The target is a BON domain-containing protein from Rhizobiaceae, or possibly a single domain of it.

Target sequence: MVFKKRTFFGQEPERETPEHPAELERQVAHWLAVAPGLDAADVTVTCSGNTVLLGGTVATEAEVVRAAEAASSVSGVAEVINRIGISKVGRG

Starting minibinder, 67 residues: SNREFMRKLQYFYFLIQDDKVSLEEAEERMRELEREVPGGTEFQRDMFERIKGMYLEFKRRREAENQ

This is the structural model for those sequences.
């Protein structure tokens, strides 16, 4: 049985994520900014083609993971390189 | 599918952020997303709730302008 993979991606869900790198970078940055459980103020986003490099710092390991989840969920992102560090220990 | 849901959610977010959607269309899109979200992952549900919060602020703002 042959199902039409092209139909799922090329015809109807259309709209479209922008495919230009600068626009992808902007969309990833905005998506990180809205992601719950993540303070992205010190996170840097750099896109080259469809690869997203995440840098900078967050407060917790959970936030490092959340940032990668959010970035990888953006349409047009094929690879996420997560170089985010942790700037402080979250214990009292 | 999960990818399709996230694509719709992201597009909706940008429409609201760029002020490119009428209140009526925003309500319709929100209704569609609400129907689809119950089968989603925890991350998808977390993102949906955040975007819903932004939609509610957008709606409150637009309704205040009609006074």
């Amino acid at each position: 049985m042959v199902f039409k993979k092209r139909t799922f991606f090329g015809q109807e869900p259309e709209r479209e994520t922008p495919e230009h790198p600068a626009e992808l970078e902007r969309q990833v940055a905005h998506w990180l900014a809205v992601a719950p459980g993540l303070d992205a103020a010190d996170v840097t986003v750099t896109c080259s083609g469809n690869t997203v490099l995440l840098g900078g710092t967050v407060a917790t390991e959970a936030e490092v993971v959340r940032a990668a989840e959010a970035a990888s969920s953006v349409s047009g992102v094929a690879e996420v390189i997560n170089r985010i560090g942790i700037s402080k220990v979250g214990r009292g | 599918s999960n990818r399709e849901f996230m694509r719709k959610l992201q597009y909706f977010y940008f429409l609201i952020q760029d002020d490119k959607v009428s209140l009526e269309e925003a309500e319709e899109r929100m209704r569609e997303l609400e129907r689809e979200v119950p089968g989603g992952t925890e991350f998808q549900r977390d993102m949906f709730e955040r975007i819903k919060g932004m939609y509610l602020e957008f709606k409150r703002r637009r309704e205040a302008e009609n006074q």

The site spans two helical stretches of the target, one bearing His30, Trp31 and Val34 and the other Arg66, Glu69, Ala70 and Ser73, along with loop residues such as Ala35, Pro36 and Val74. The binder faces it with helices 1 and 3. Structures and outcomes alike are computed, not measured, with each effect drawn from a comparison of predicted interfaces.

## Round 1

Problem: What do Asp46→Glu and Met47→Arg do together in binder helix 3?

Solution: They are expected to reduce affinity greatly, so the start remains the working design. Asp46 forms a salt bridge with target Arg66, and Met47 lies against target Trp31, Val34, Ala35 and Pro36. The variant cannot be placed reliably. A charge on that nonpolar patch is a plausible cause, but the paired changes leave this open.

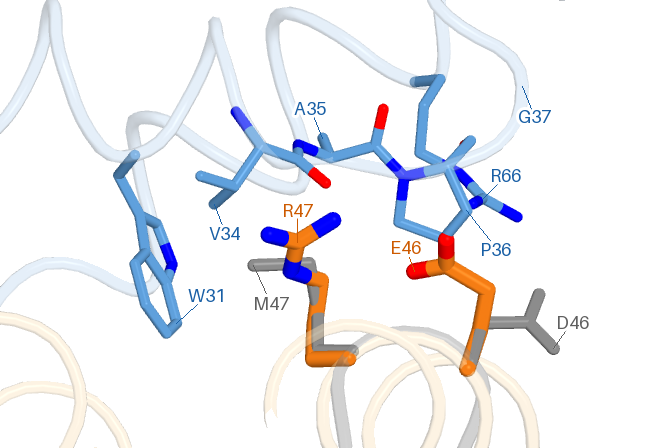
Met47→Arg and Asp46→Glu, overlaid on the earlier pose, with old side chains gray, new ones orange and target residues, including Trp31, Val34, Pro36 and Arg66, blue. In every panel, a dashed line is a polar contact in that particular model; the text goes by what most predictions agree on, which may be fewer bonds.

## Round 2

Problem: How does Asp46→Glu fare alone?

Solution: It is predicted to be neutral and is not kept. The longer acid preserves the bridge to target Arg66 but loses contact with target Pro36. This points to Met47→Arg as the main liability in round 1.

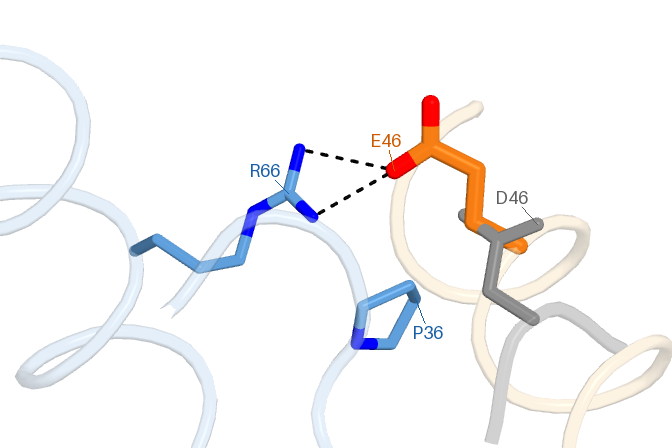
Asp46→Glu beside target Pro36 and Arg66.

## Round 3

Problem: Met47→Leu keeps the side chain nonpolar. What follows?

Solution: The variant ranks far lower and is dropped. Methionine's contacts with target Trp31, Val34, Ala35 and Pro36 give way to an uncertain placement. Its flexible, unbranched chain may follow this surface in a way branched leucine cannot.

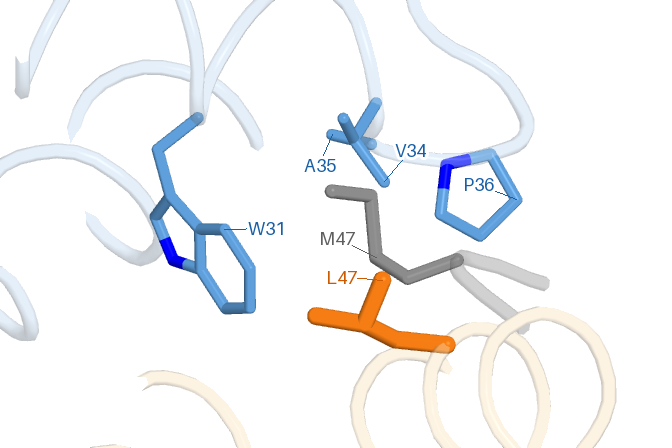
Met47→Leu with target Trp31, Val34, Ala35 and Pro36.

## Round 4

Problem: What is the effect of Leu9→Phe in binder helix 1?

Solution: By the model, this variant is far less likely to bind, so Leu9 stays. Leucine rests against target Trp31, whereas phenylalanine yields no dependable complex. There may be too little room for a second ring.

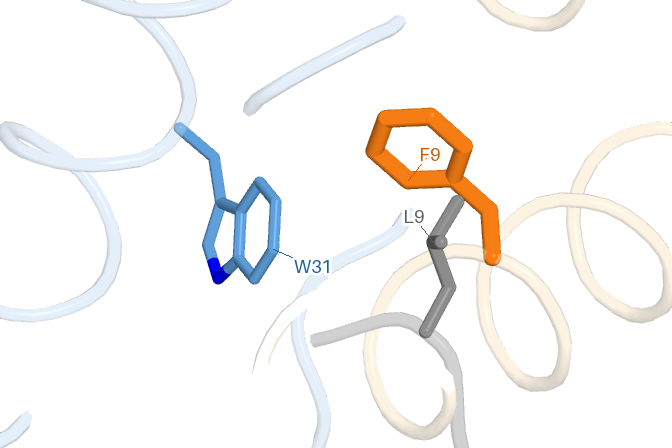
Leu9→Phe next to target Trp31.

## Round 5

Problem: Phe43→Leu removes a ring from binder helix 3. How does it rank?

Solution: About the same, and Phe43 is retained. Both side chains contact target Arg66, Glu69 and Ala70, suggesting that nonpolar bulk suffices here. The binder shifts, its Thr41 gaining a hydrogen bond to target Glu69 while its Phe14 leaves target Gln27.

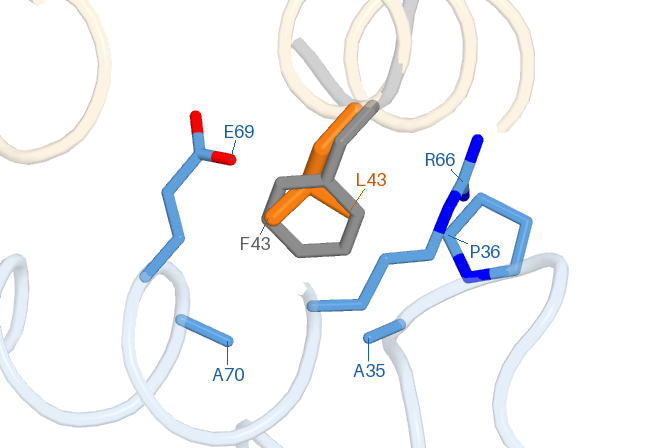
Phe43→Leu near target Arg66, Glu69 and Ala70, with the old binder overlaid on the new pose.

## Round 6

Problem: What happens with Asp46→Phe, which trades an acid for a ring?

Solution: It is predicted to be strongly deleterious and is discarded. Aspartate touches target Pro36 and pairs with target Arg66, but the variant has no trustworthy placement. Lost charge, added bulk or both could be responsible.

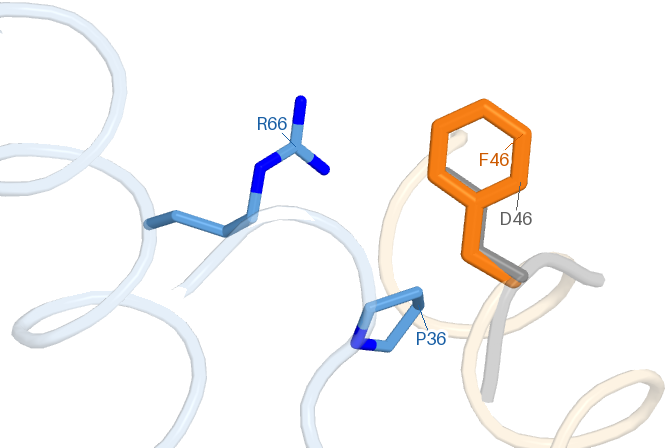
Asp46→Phe beside target Pro36 and Arg66.

## Round 7

Problem: Phe14→Tyr adds a hydroxyl in binder helix 1. What is expected?

Solution: It is expected to enhance affinity and joins the working design. Phenylalanine sits against target Gln27 and His30, while tyrosine only grazes them. A hydroxyl may suit these polar surroundings, but the contacts do not explain the gain.

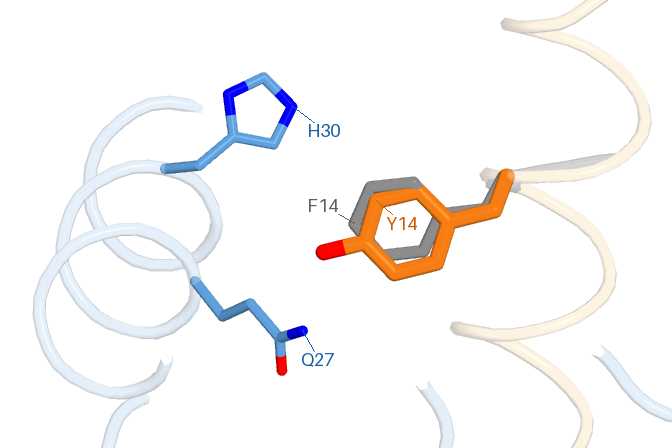
Phe14→Tyr near target Gln27 and His30, with the old binder overlaid on the new pose.

## Round 8

Problem: How do Arg29→Lys in binder helix 2 and Asp46→Ser in helix 3 fare together?

Solution: The pair ranks lower, and neither is kept. Lys29 reaches target Phe9, where Arg29 has no lasting contact. Serine gives up the salt bridge and only brushes target Pro36 and Arg66, though binder Glu42 now pairs with that arginine. The substitute bridge may be a poorer one, but neither change is isolated.

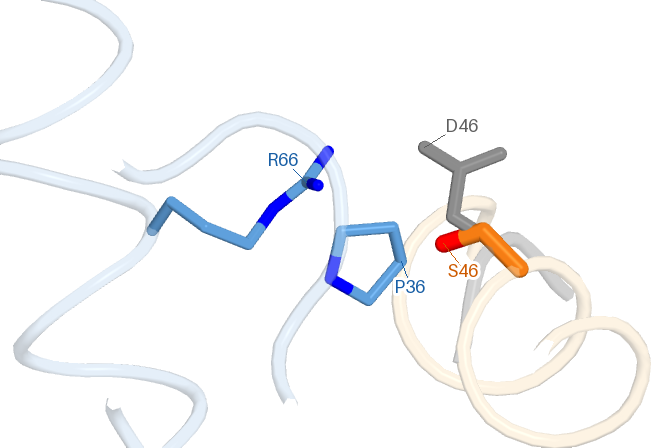
Asp46→Ser with target Pro36 and Arg66.

## Round 9

Problem: What does Asp46→Glu do now that the binder carries Tyr14?

Solution: It is expected to reduce affinity, so Asp46 stays. Glutamate keeps the salt bridge to target Arg66 but loses aspartate's close packing against it. That looser fit may outweigh a new contact between binder Tyr11 and target Glu16.

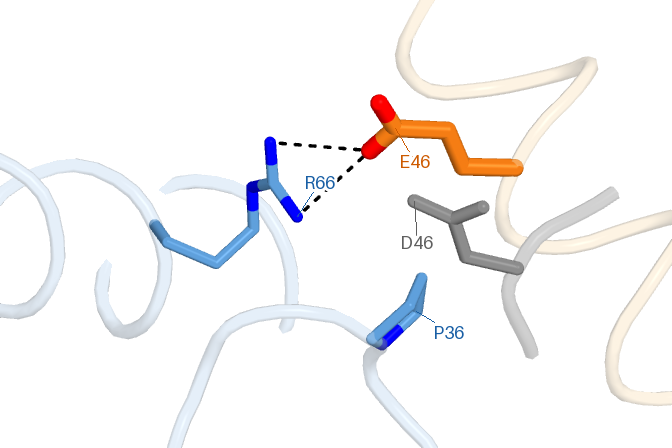
Asp46→Glu near target Pro36 and Arg66.

## Round 10

Problem: What comes of Gln17→His and Asp18→Lys in binder helix 1?

Solution: The design is more likely to bind, by the model, and both changes carry forward. Neither old residue contacts the target consistently. His17 now skims target His30, while Lys18 sits near target Arg26, a normally unfavorable meeting of like charges.

Elsewhere, binder Arg7, Phe43 and Asp46 gain contacts with target Ser73, Ala35 and Pro36, respectively. Binder Met6 eases off target Trp31 and Ser73, and binder Arg50 off target Pro36. The benefit may lie in this rearrangement, and neither change can be credited alone.

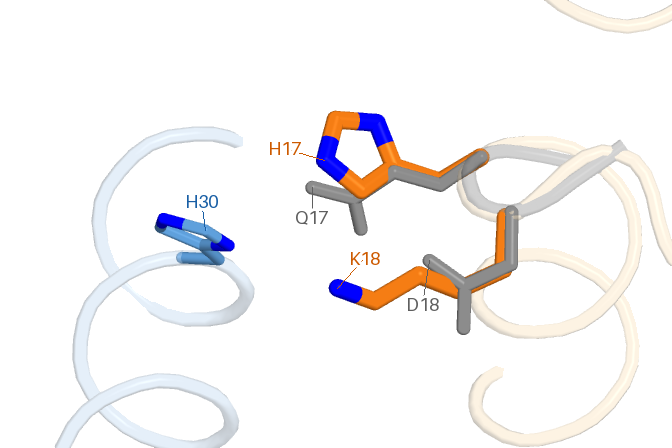
Gln17→His and Asp18→Lys with target His30, the old binder overlaid on the new pose.

## Round 11

Problem: Phe43→Tyr adds a hydroxyl in binder helix 3. How does it compare?

Solution: It ranks far lower and is set aside. Phenylalanine contacts target Ala35, Pro36, Arg66, Glu69 and Ala70. Tyrosine retains only Arg66, and binder Asp46 loses its salt bridge. Since leucine is tolerated in round 5, the hydroxyl's added length or polarity probably fits this niche poorly.

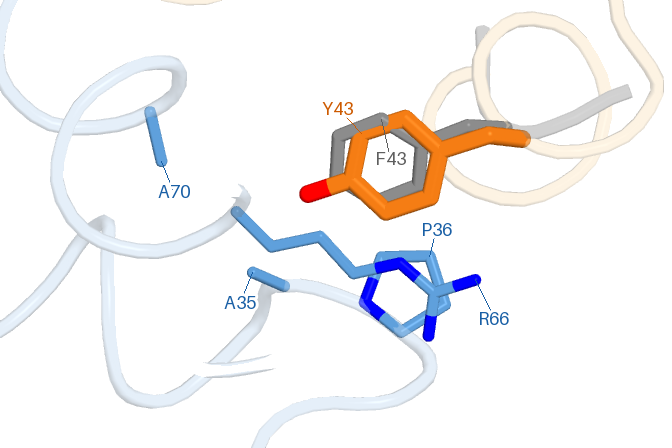
Phe43→Tyr among target Ala35, Pro36, Arg66 and Ala70, with the old binder overlaid on the new pose.

## Round 12

Problem: Met6→Ser shortens a side chain in binder helix 1. What results?

Solution: A large reduction in affinity is expected, and Met6 stays. Methionine lightly touches target Trp31, Glu69 and Ser73, whereas serine settles against Ser73 alone and the binder shifts. Methionine's reach may help position the helix despite its light contacts.

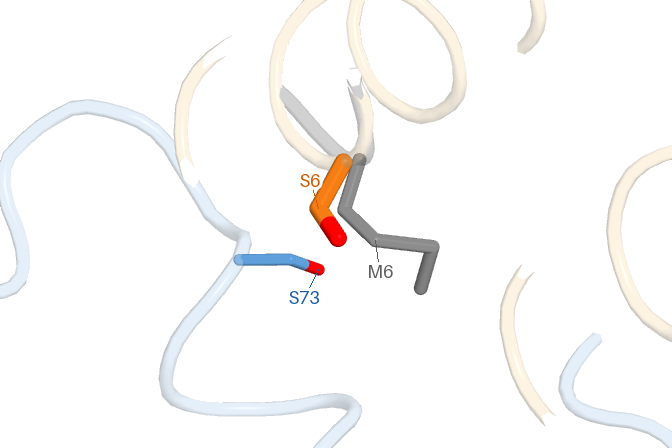
Met6→Ser beside target Ser73, with the old binder overlaid on the new pose.

## Round 13

Problem: How does Arg50→Lys, which conserves charge in binder helix 3, fare?

Solution: The predicted effect is neutral, and the working design keeps arginine. Arg50 donates a hydrogen bond to the backbone of target Val34, which lysine hardly reaches. That bond may contribute little, or its loss may be offset as binder Lys18 moves away from target Arg26.

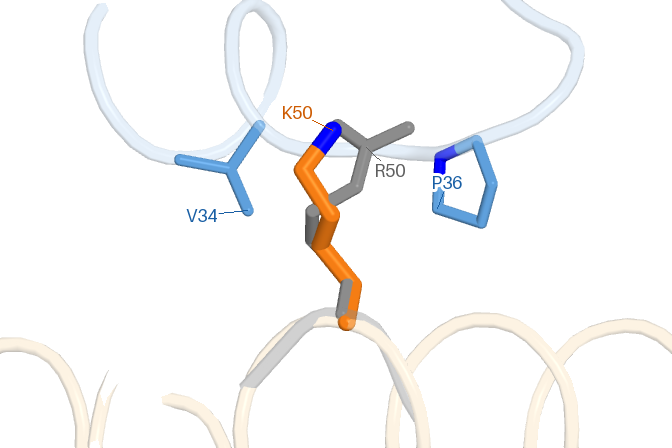
Arg50→Lys with target Val34 and Pro36.

## Round 14

Problem: Leu9→Glu puts an acid in binder helix 1. What is predicted?

Solution: The change is predicted to be strongly deleterious and is dropped. Leucine's packing against target Trp31 dwindles to a faint touch, probably because a carboxylate suits the ring poorly. The binder shifts, and new hydrogen bonds from its Arg3 to the backbone of target Ser72 and Val77 do not compensate.

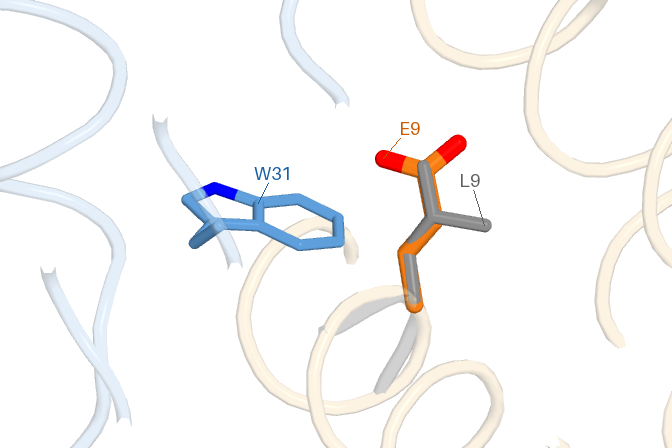
Leu9→Glu beside target Trp31, with the old binder overlaid on the new pose.

## Round 15

Problem: What does Asp46→Glu do now that the binder also carries His17 and Lys18?

Solution: It is predicted to be beneficial and enters the working design. Like aspartate, glutamate here both touches target Pro36 and bridges to target Arg66. Binder Lys18 gains a salt bridge with target Glu23, while binder Phe43 leaves target Ala70. The retained Pro36 contact and the extra bridge may explain the contrast with rounds 2 and 9: a change's effect can depend on the rest of the design.

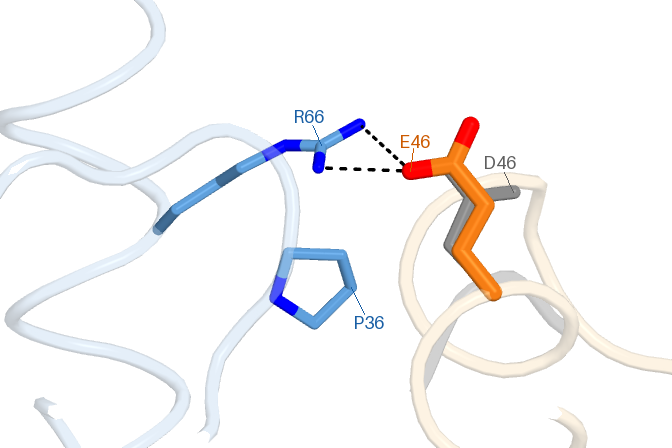
Asp46→Glu alongside target Pro36 and Arg66.

## Round 16

Problem: How do Leu9→Phe and His17→Arg fare together in binder helix 1?

Solution: Binding is far less likely, by the model, and both are discarded. Leu9 and His17 lightly touch target Trp31 and His30, respectively, while the variant cannot be positioned with confidence. Round 4 makes phenylalanine the likelier cause, though arginine's share is unknown.

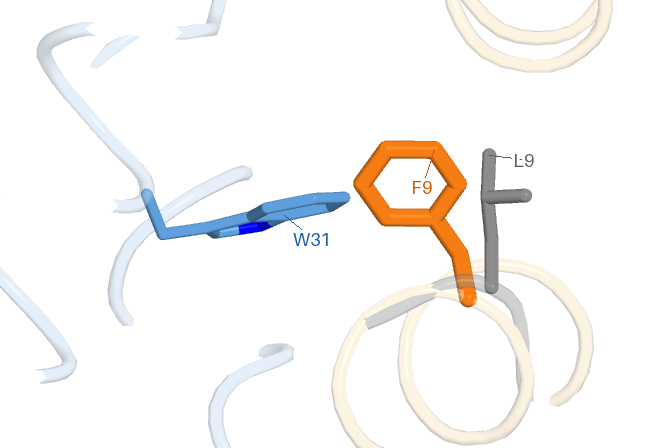
Leu9→Phe near target Trp31, with the variant overlaid on the earlier pose.

## Round 17

Problem: What follows from Arg7→Thr in binder helix 1?

Solution: The variant ranks far lower, so Arg7 remains. Arginine lies against target Ser73, while threonine only grazes target Ser75. The binder shifts: its Tyr14 leaves target Gln27, its Lys18 loses the bridge to target Glu23, and its Phe43 trades target Ala35 for Ala70. Threonine's shorter reach or weaker preference for helices could be responsible.

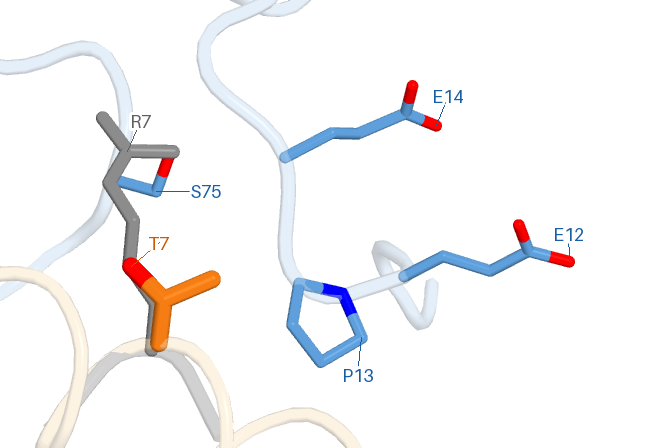
Arg7→Thr near target Glu12, Pro13, Glu14 and Ser75, with the old binder overlaid on the new pose.

## Round 18

Problem: Gly40→Ala adds a methyl group in a binder loop. What is the effect?

Solution: It is expected to enhance affinity and is adopted. Neither residue has a persistent target contact, so the effect is presumably indirect, perhaps a stiffening of the loop before helix 3. Target Glu69 gains packing from binder Met6 and a hydrogen bond from binder Gln44, although binder Lys18 loses its bridge to target Glu23.

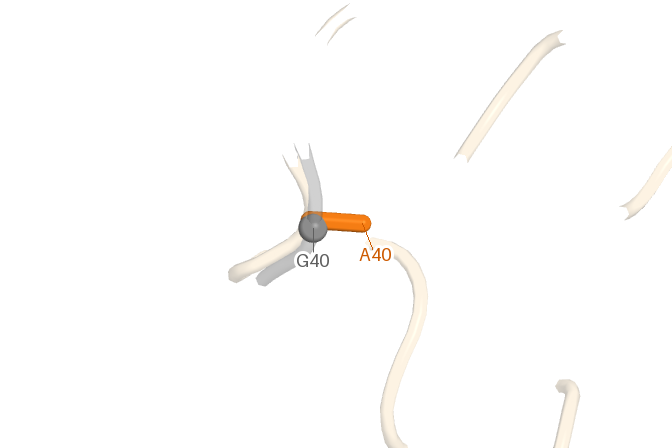
Gly40→Ala, with no target residue close enough to draw.

## Round 19

Problem: How do Met6→Gln and Arg7→Gln in binder helix 1 compare with the working design?

Solution: Together they are predicted to be strongly deleterious, and neither is kept. Both original residues contact target Ser73, and Met6 also meets target Glu69. No reliable complex emerges for the variant. Rounds 12 and 17 suggest that both positions are sensitive, so either change could contribute.

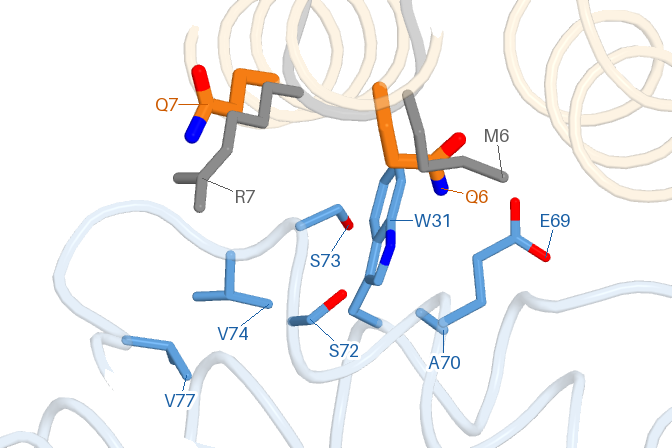
Met6→Gln and Arg7→Gln near target Trp31, Glu69, Ser73 and Val74.

## What the predictions favor

The best design comes from round 18. It carries Phe14→Tyr, Gln17→His, Asp18→Lys, Gly40→Ala and Asp46→Glu, ranks far higher than the start, and has a confidently predicted interface.

Final sequence: SNREFMRKLQYFYYLIHKDKVSLEEAEERMRELEREVPGATEFQREMFERIKGMYLEFKRRREAENQ

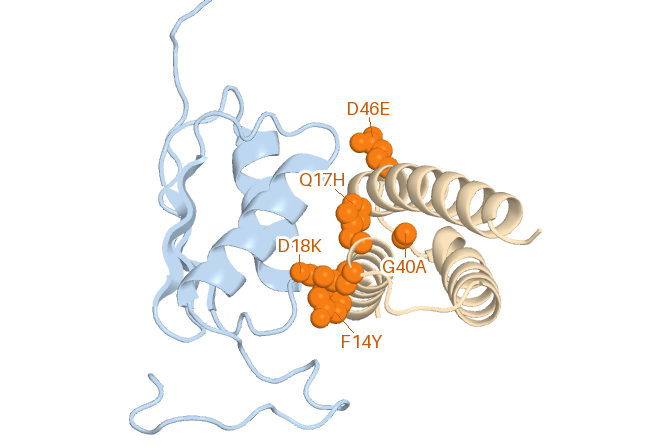
The whole final complex, with the target pale blue, the binder pale orange and side chains that differ from the start as orange spheres.

The predictions favor a closely fitted, largely nonpolar cover for target Trp31, Val34, Ala35 and Pro36. Leucine at binder position 9 and methionine at 47 far outrank both the charged and the nonpolar replacements tried, so shape seems to matter too. Binder Tyr13, Ile51 and Met54 complete the cover, while binder Gln10 and Tyr11 form hydrogen bonds with the backbone of target Ser75 and with target Arg15, respectively, though these five positions are untested.

Near target Arg66, the model prefers a nonpolar side chain at binder position 43 and an acid at 46, with the choice of aspartate or glutamate depending on context. Near target Ser73, it prefers the binder's long Met6 and Arg7. At the binder's margins it favors Tyr14, Ala40 and the His17 and Lys18 pair, and accepts arginine or lysine at 50.

In the binder, the predictions argue against phenylalanine or glutamate at 9, leucine or a charge at 47, tyrosine at 43, losing the acid at 46, and short polar side chains at 6 and 7.